# Side-chain changes in a nanobody designed against a nucleotidyltransferase

The target, a nucleotidyltransferase: MKEDSVYLNHILDSIKNVFSDTKNFTLEKFLGNRQVKDAVTRNVEIIGEAVKRLSKETQQDYSDVPWQKIARTRDMLIHHYFDVDDQQLWKIVEDDLPKLKVSIEKILNKNI

The starting nanobody, numbered sequentially along its chain: EVQLVESGGGLVQAGGSLRLSCVASGIVGRLPYMAWYRQPPGNERDWVATIVGDDTDYADSVKGRFTVSRDNAKNTLYLQMNSLEPEDTATYYCWDDRREIWGQGTLVTVSS

Predicted complex (target, then binder):
């Protein structure tokens, strides 16, 4: 069994990579940059995998985080059950990842 | 390039109110995750409040007295500070998490 903090830090690092890769991007710039789209997709997959490896206790203790939705997004990217189009991926970058980052930071710094 | 400029600081009597503004210029894209920090004289920079999407969170010491908000059309972050106490005396800094930039700060002095 691995420590949840390892997976939480993987999530945080992957979010930071996405933000670095998309710094000052608009949707239009994102749509036109295949390499950045591929990098973001890979980092979102890493995030979802790390979420799936988090203990049930951590997921229950911080149940306001949409752990199932995050894992489901990874599954869609891997198994192609639904196409996650580039606009949906951009919404993840702009809306979901900042919220997740705040949540991960709170879990790692539980003495806030 | 991108700059954050705080304003609205000044001298106020205990029990008073101030409203701080942080204007972001040169922005391409959105500002989904922003925060206020403060640095009391001779101390380290402390977290005050965060806004991510429509969600807000506050340090225990300011809950119920401070309100963070923003105007996305103006790329402006606000901090409404009510019931100010001398312990609120600090330089207040705006933070854009996505781009990892700080503003220059605005000084708030609360006299007894």
């Amino acid at each position: 069994m691995k420590e949840d903090s390892v997976y939480l830090n993987h999530i945080l690092d992957s979010i930071k990579n996405v933000f670095s890769d998309t710094k000052n991007f608009t949707l239009e710039k994102f749509l036109g940059n295949r390499q950045v789209k591929d990098a973001v997709t890979r980092n979102v997959e890493i995030i979802g995998e790390a979420v799936k490896r988090l203990s049930k206790e951590t997921q229950q203790d911080y149940s306001d985080v949409p752990w199932q939705k995050i894992a489901r997004t990874r599954d869609m990217l891997i198994h192609h059950y639904f196409d996650v189009d580039d606009q949906q991926l951009w919404k993840i970058v702009e809306d979901d990842l900042p919220k997740l980052k705040v949540s991960i930071e709170k879990i790692l710094n539980k003495n806030i | 390039e991108v700059q954050l400029v705080e304003s609205g600081g000044g001298l106020v009597q205990a029990g008073g109110s101030l409203r701080l503004s942080c204007v972001a210029s040169g922005i391409v894209g959105r500002l989904p995750y922003m925060a206020w920090y403060r640095q009391p004289p001779g101390n380290e920079r402390d977290w005050v409040a965060t806004i991510v999407g429509d969600d807000t969170d506050y340090a225990d010491s300011v809950k119920g007295r401070f309100t963070v908000s923003r105007d996305n059309a103006k790329n402006t972050l606000y901090l409404q500070m009510n019931s100010l106490e001398p312990e609120d005396t600090a330089t207040y800094y705006c933070w854009d998490d996505r781009r990892e930039i700080w503003g220059q700060g605005t000084l708030v002095t609360v006299s007894s």

All structures and binding effects described here were inferred by computation rather than observed.

## Round 1

Carrying Tyr33Lys + Val52Trp, the binder was predicted to attach far less firmly. In CDR1, Tyr33 had rested against target Lys101 and Val102 and hydrogen-bonded to Glu105, while Val52 in CDR2 had nestled against target Pro98, Lys99 and Val102. The variant could not be placed reliably. Lost aromatic packing, crowding by tryptophan, or both may have been responsible, and the starting sequence remained the working design.

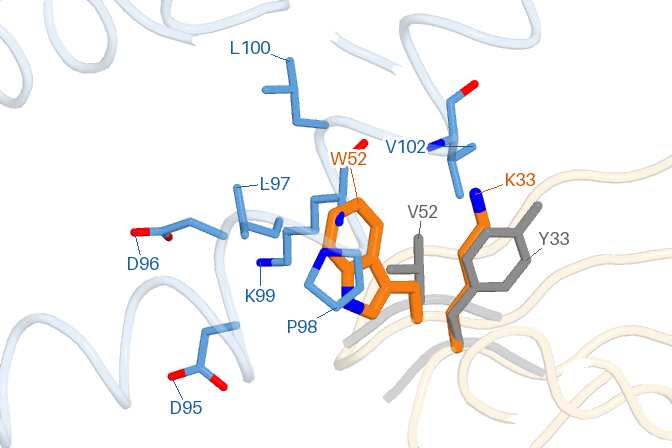
Val52Trp + Tyr33Lys laid onto the earlier pose near target Pro98, Lys99 and Val102, with old side chains in gray, new ones in orange and target residues in blue. Only one of the repeated predictions is pictured each time, with dashes for its possible hydrogen bonds; the text goes by what most predictions agree on, which may be fewer bonds.

## Round 2

For predicted binding, Pro32Lys + Asp57Ser was severely detrimental. Pro32 in CDR1 had contacted target Pro98, and Asp57 in CDR2 had formed a salt bridge with target Lys106. No dependable binding mode emerged. The pair put a charge at a nonpolar contact and removed another from an ion pair, and either could have done the damage.

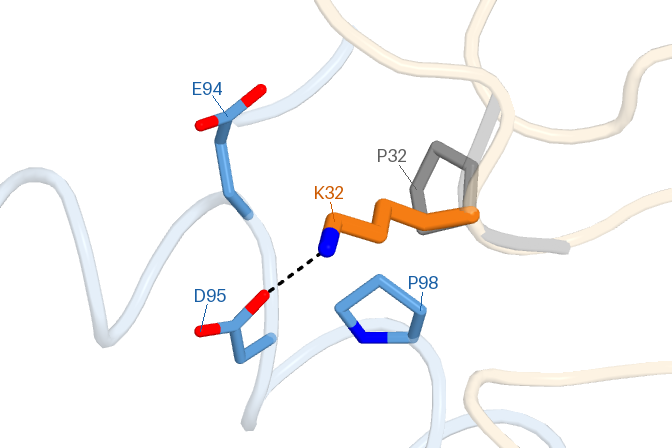
Pro32Lys beside target Glu94, Asp95 and Pro98.

## Round 3

Introducing Pro32Ala + Asp97Glu sharply lowered the computed affinity. Asp97 in CDR3 had lain against target Lys101 and paired with its charge, close to the like-charged target Glu105. The new complex was too uncertain to interpret. Alanine offered target Pro98 less surface, and the longer glutamate may have fitted poorly near Glu105, but these effects were not separated.

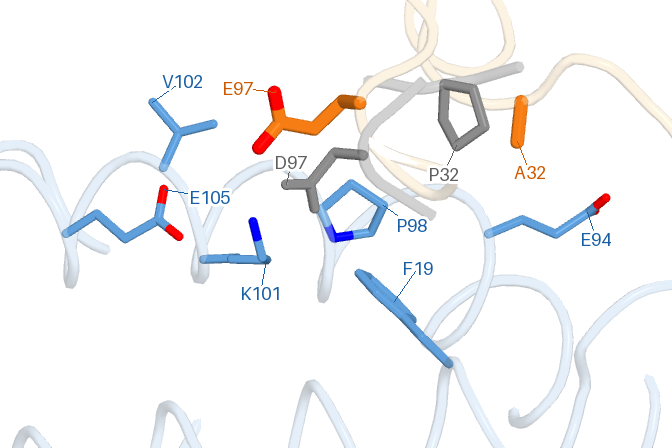
Asp97Glu + Pro32Ala with target Pro98, Lys101 and Glu105.

## Round 4

Engineered into CDR1 of the working design, Val28Ile + Arg30Gly loosened predicted binding. Val28 had touched target Asn24, and Arg30 had formed salt bridges with target Glu94 and Asp95. The variant's position was unresolved. Glycine could offer those acids no counter-charge and probably made the loop more flexible, although isoleucine may also have contributed.

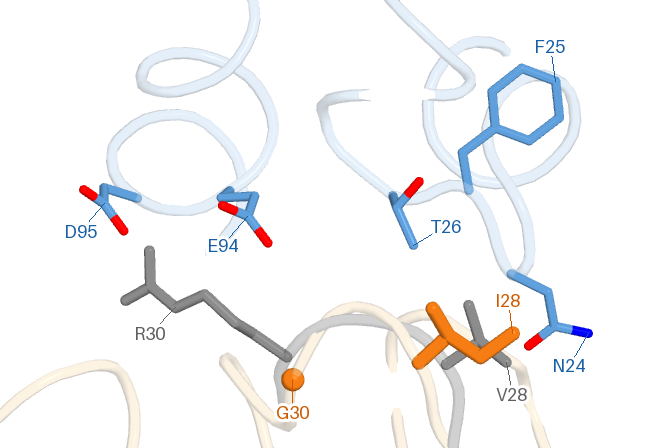
Val28Ile + Arg30Gly near target Asn24, Glu94 and Asp95.

## Round 5

Gly53Met + Asp55Trp was expected to bind much more loosely than the working design. Both original CDR2 residues had only grazed target Lys99, and the variant yielded no trustworthy complex. Such faint contacts explained little; the bulky replacements may have crowded the interface or disturbed a turn that relied on glycine.

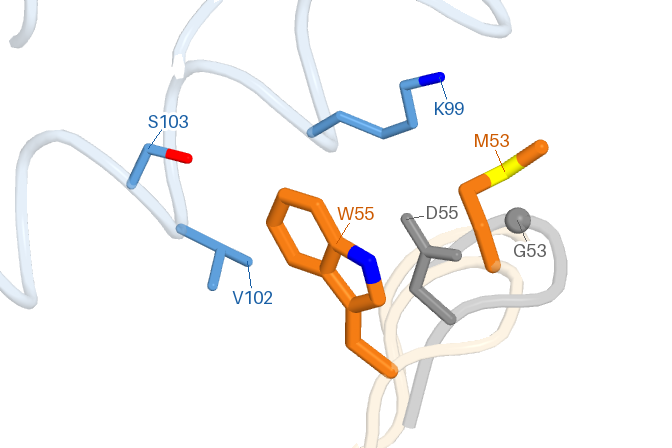
Asp55Trp + Gly53Met near target Lys99, Val102 and Ser103.

## Round 6

With Asp97Leu alone, the modelled binder attached far less firmly. The salt bridge to target Lys101 was no longer possible, and no credible arrangement was found. A branched hydrocarbon was presumably ill suited to a site beside the charged Lys101 and Glu105, where it could offer no hydrogen bonds.

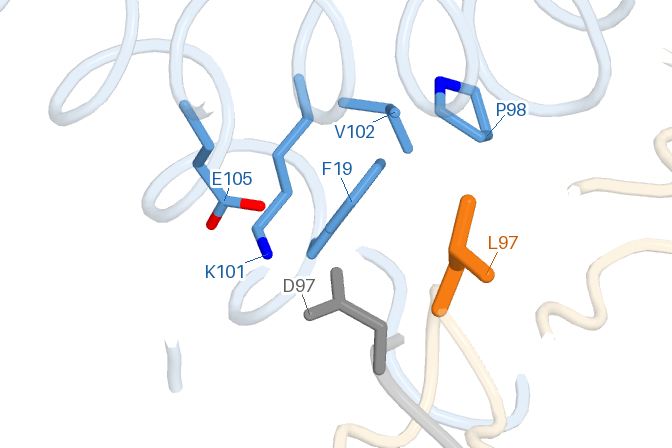
Asp97Leu with target Phe19, Lys101 and Glu105.

## Round 7

Val52Ile was strongly detrimental to predicted binding. Although isoleucine kept the nonpolar character and added only a methylene group, the binder could no longer be positioned with confidence. The space against target Pro98, Lys99 and Val102 thus appeared to have little room to spare, consistent with the result for tryptophan in round 1.

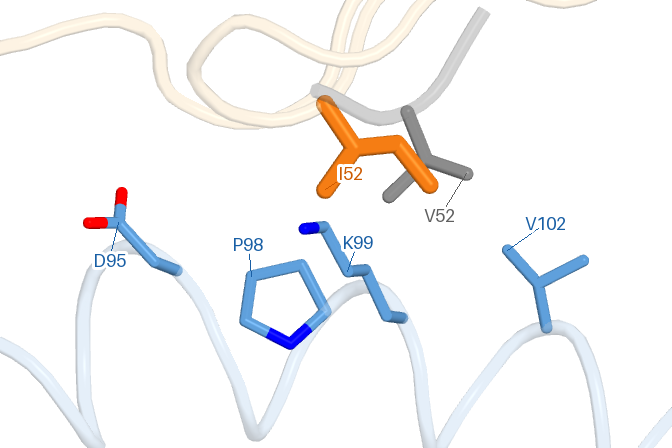
Val52Ile beside target Pro98, Lys99 and Val102.

## Round 8

Introducing Val28Glu + Pro32Ile into CDR1 raised the predicted affinity. Glu28 kept the contact with target Asn24 and added a backbone hydrogen bond to it, as did binder Gly26. Ile32 reached target Glu94 as well as Pro98. Broader packing and a better-seated loop were both plausible causes, and the pair was carried into the working design.

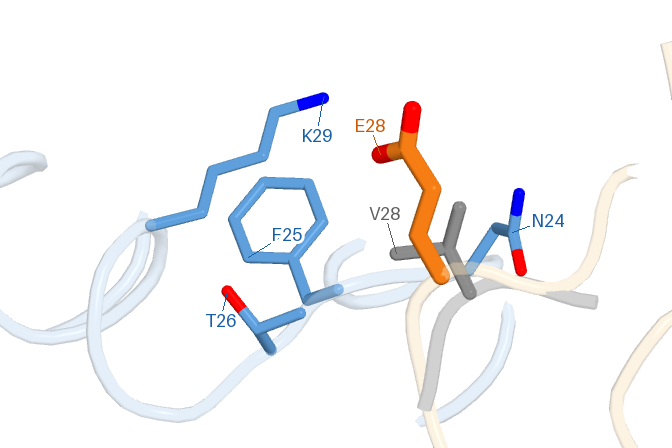
Val28Glu near target Asn24, Thr26 and Lys29.

## Round 9

In the new working design, Ile27Asn + Glu28Asn greatly loosened computed binding. Ile27 had only brushed target Asn24, and Asn27 made no lasting contact. Asn28 left Asn24 and scarcely reached target Thr26. Binder Gly26 and Arg99 also lost their hydrogen bonds to Asn24, and Tyr33 its packing against target Lys101, suggesting a disturbance well beyond the changed residues. The pair was discarded.

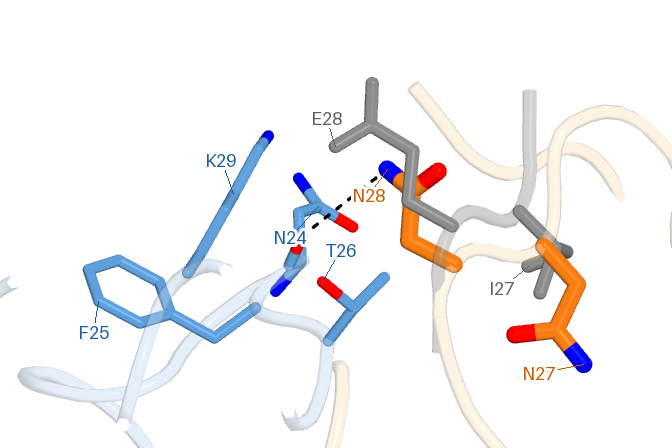
Glu28Asn + Ile27Asn near target Asn24, Phe25 and Thr26.

## Round 10

Asp97Asn + Arg98Tyr, both in CDR3, was predicted to bind more tightly than the working design. Asn97 replaced the salt bridge to target Lys101 with a hydrogen bond, staying polar while removing the like charge near Glu105. Arg98 had contacted target Phe19 and hydrogen-bonded to Thr22; Tyr98 did the same, and also lay against Lys23 and bonded to the Thr22 backbone. Either change could have supplied the gain, which came despite the loss of the backbone hydrogen bonds from binder Gly26 and Glu28 to target Asn24. Both changes were retained.

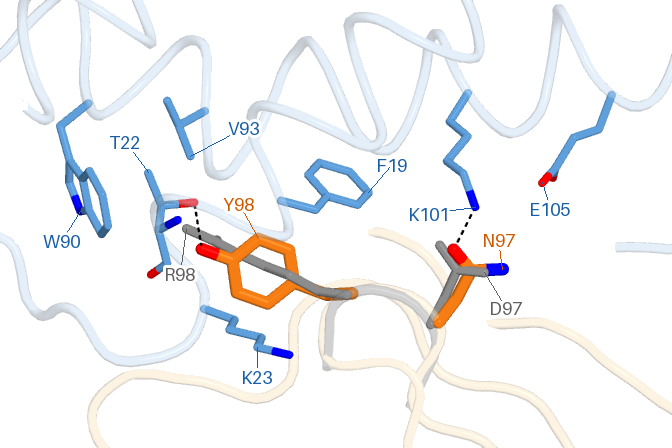
Arg98Tyr + Asp97Asn with target Phe19, Thr22, Lys23, Lys101 and Glu105.

## Round 11

Carrying Glu28Thr + Tyr98Arg, the binder was expected to hold the target much less firmly. Glu28 had by then formed a salt bridge with target Lys29, which Thr28 exchanged for packing and a backbone-directed hydrogen bond at Asn24. Arg98 gave up the contacts with target Lys23 and the Thr22 backbone, and binder Ile32 slipped off target Glu94. The weakening could not be assigned to either change alone.

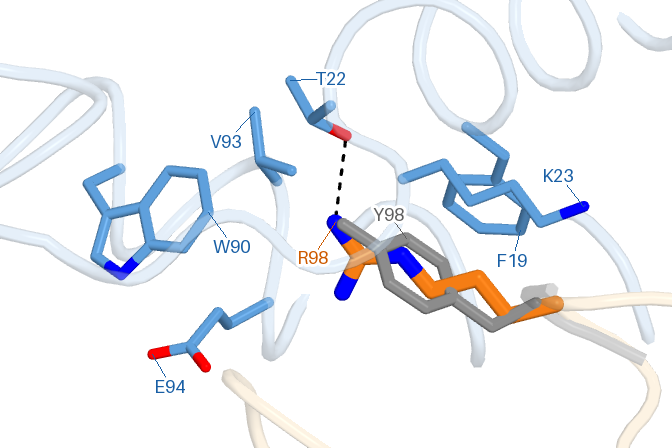
Tyr98Arg beside target Phe19, Thr22 and Lys23.

## Round 12

For binding to the target, Arg30Lys was predicted to be beneficial. Arg30 had bridged to target Glu94 and Asp95, whereas Lys30 paired with Glu94 alone and also packed against it. The slimmer cation may have fitted this acidic patch more closely. As the only change, it earned the credit and joined the working design.

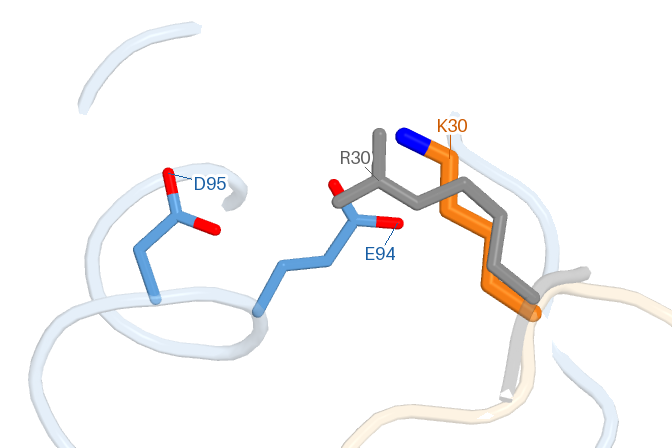
Arg30Lys facing target Glu94 and Asp95.

## Round 13

Restoring the starting residues through Glu28Val + Ile32Pro lowered the modelled affinity. Val28 still touched target Asn24 but could not pair with Lys29, and Pro32 kept target Pro98 but no longer reached Glu94. This supported the pair adopted in round 8, again without distinguishing its members.

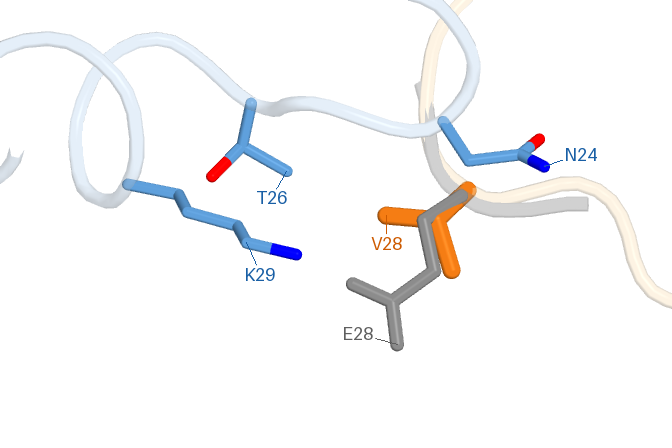
Glu28Val near target Asn24, Thr26 and Lys29.

## Round 14

Engineered into the working design, Tyr98Phe loosened predicted binding. Tyr98 had been hydrogen-bonding to target Thr22 and to the backbones of Thr22 and Lys23. Phe98 lost these bonds and settled against target Phe19 and Val93 instead of Phe19 and Lys23. Binder Arg99 gained packing and a backbone hydrogen bond at Lys23, but this did not compensate. The tyrosine hydroxyl therefore seemed to matter in its own right.

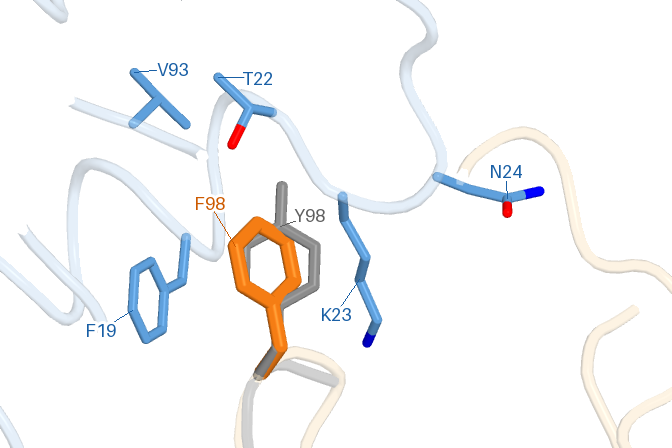
Tyr98Phe among target Phe19, Thr22, Lys23 and Val93.

## Round 15

Ile27Ala was expected to bind more loosely than the working design. Neither residue made a persistent contact with the target, so the interface did not explain the result. Isoleucine may have supported the shape of CDR1, which would also fit the weakening that accompanied Asn27 in round 9.

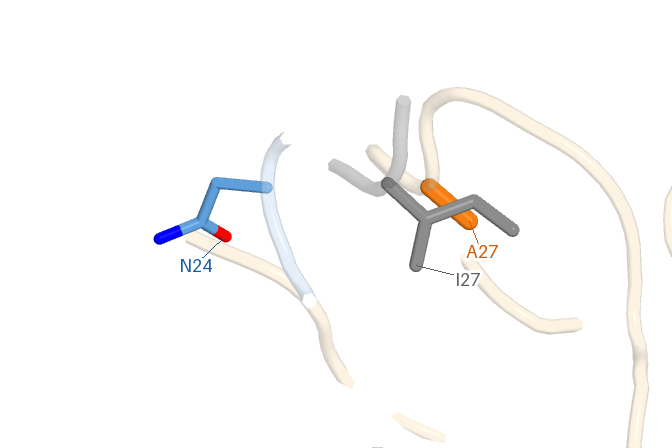
Ile27Ala near target Asn24.

## Round 16

With Arg99Leu in CDR3, the binder was predicted to attach less firmly. Arg99 had made only glancing contact with target Lys23, whereas Leu99 lay against Lys23 and Asn24 and formed a backbone hydrogen bond to Lys23. Binder Gly26 and Gly29 also gained backbone hydrogen bonds to Asn24. However, Tyr98 lost its packing against Lys23. That loss may have outweighed the gains, though the contacts gave no clear explanation.

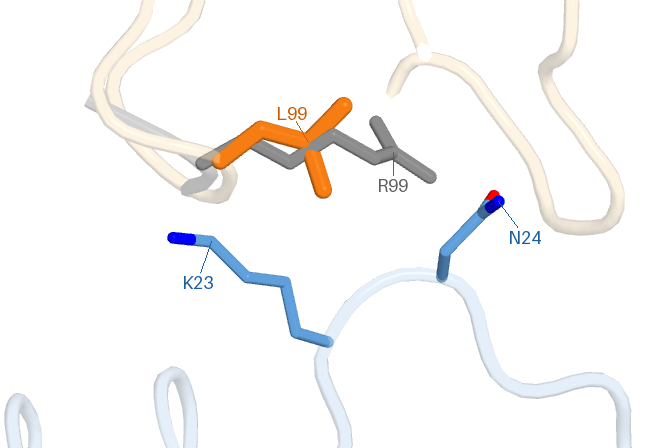
Arg99Leu beside target Lys23 and Asn24.

## Round 17

For computed binding, Glu28Asp + Gly29Phe was highly detrimental. Asp28 kept the negative charge but lost both target Asn24 and the salt bridge to Lys29, only skimming Thr26. Binder Gly29 had lightly touched target Phe25 and Thr26, while Phe29 found no stable partner. A shorter acid, a loop distorted by replacing glycine, or both may have drawn this part of CDR1 away.

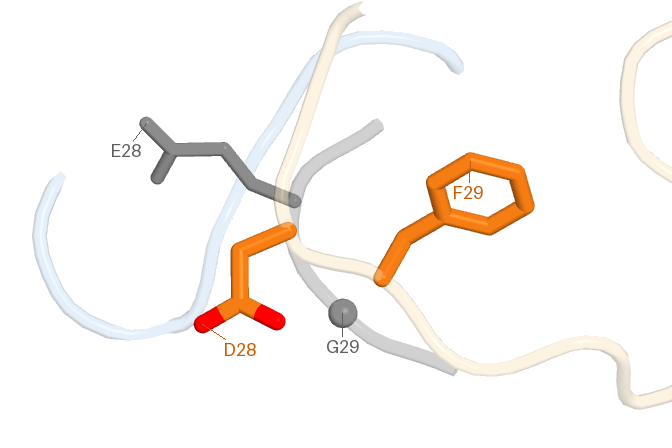
Glu28Asp + Gly29Phe, with the old binder laid onto the new pose and no target residue close enough to be drawn.

## Round 18

Introducing Glu28Val + Tyr98Arg markedly lowered the predicted affinity. Val28 had no steady hold on the target, and Arg98 kept only its contacts with target Phe19 and Thr22. Binder Lys30 moved its salt bridge from target Glu94 to Asp95, gaining a backbone hydrogen bond to Glu94, while Ile32 lost Glu94. The drop exceeded that of round 13, which also included Val28, hinting that Tyr98 was especially valuable without isolating it.

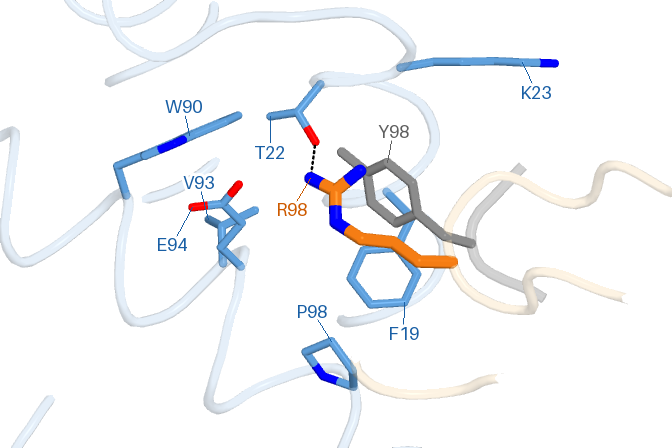
Tyr98Arg among target Phe19, Thr22, Lys23 and Glu94.

## Round 19

Made alone in the working design, Tyr33Trp greatly loosened predicted binding. Tyr33 had fitted against target Pro98, Lys101 and Val102 while hydrogen-bonding to Glu105, and the variant gave no reliable complex. Tryptophan was larger and lacked the hydroxyl. Together with the result for lysine in round 1, this suggested a need for both tyrosine's shape and its polar tip.

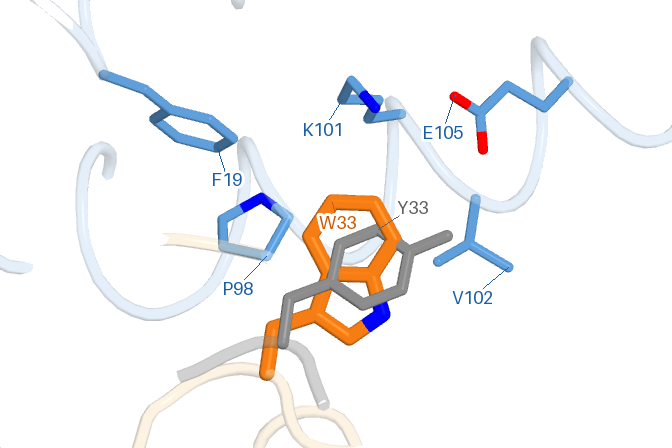
Tyr33Trp with target Pro98, Lys101, Val102 and Glu105.

## The final design and what the target favored

The best design was the one reached in round 12, carrying Val28Glu + Arg30Lys + Pro32Ile + Asp97Asn + Arg98Tyr. It was predicted to bind far more tightly than the start, through a confidently modelled interface that also placed framework Trp47 against target Ile112.

Final sequence: EVQLVESGGGLVQAGGSLRLSCVASGIEGKLIYMAWYRQPPGNERDWVATIVGDDTDYADSVKGRFTVSRDNAKNTLYLQMNSLEPEDTATYYCWDNYREIWGQGTLVTVSS

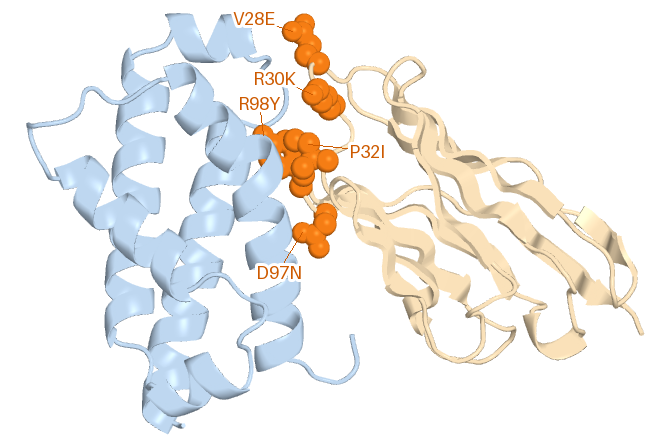
The whole final complex, with the target in pale blue, the binder in pale orange and the side chains that differ from the start as orange spheres.

Along the target helix bearing Pro98, Lys101 and Val102, the predictions favored closely fitted packing: tyrosine at binder position 33, with its hydroxyl reaching target Glu105, valine at 52 and, on paired evidence, isoleucine at 32. Against target Phe19, Thr22 and Lys23 they favored tyrosine at 98, supplying both a ring and hydrogen bonds.

Around this core, they favored lysine at 30 for target Glu94. Glutamate at 28 for target Lys29, neutral asparagine at 97 for Lys101 and aspartate at 57 for Lys106 completed the preferred set, although none was tested in isolation.

The predictions disfavored enlarging positions 33 or 52, placing leucine at 97 or 99, removing the hydroxyl at 98 and trimming Ile27, even though it made no steady target contact. Replacing Gly29 or Gly53 with bulky residues also fared badly, but only in paired changes. Overall, they favored side chains matched to each site in size and polarity over added bulk or additional contacts alone.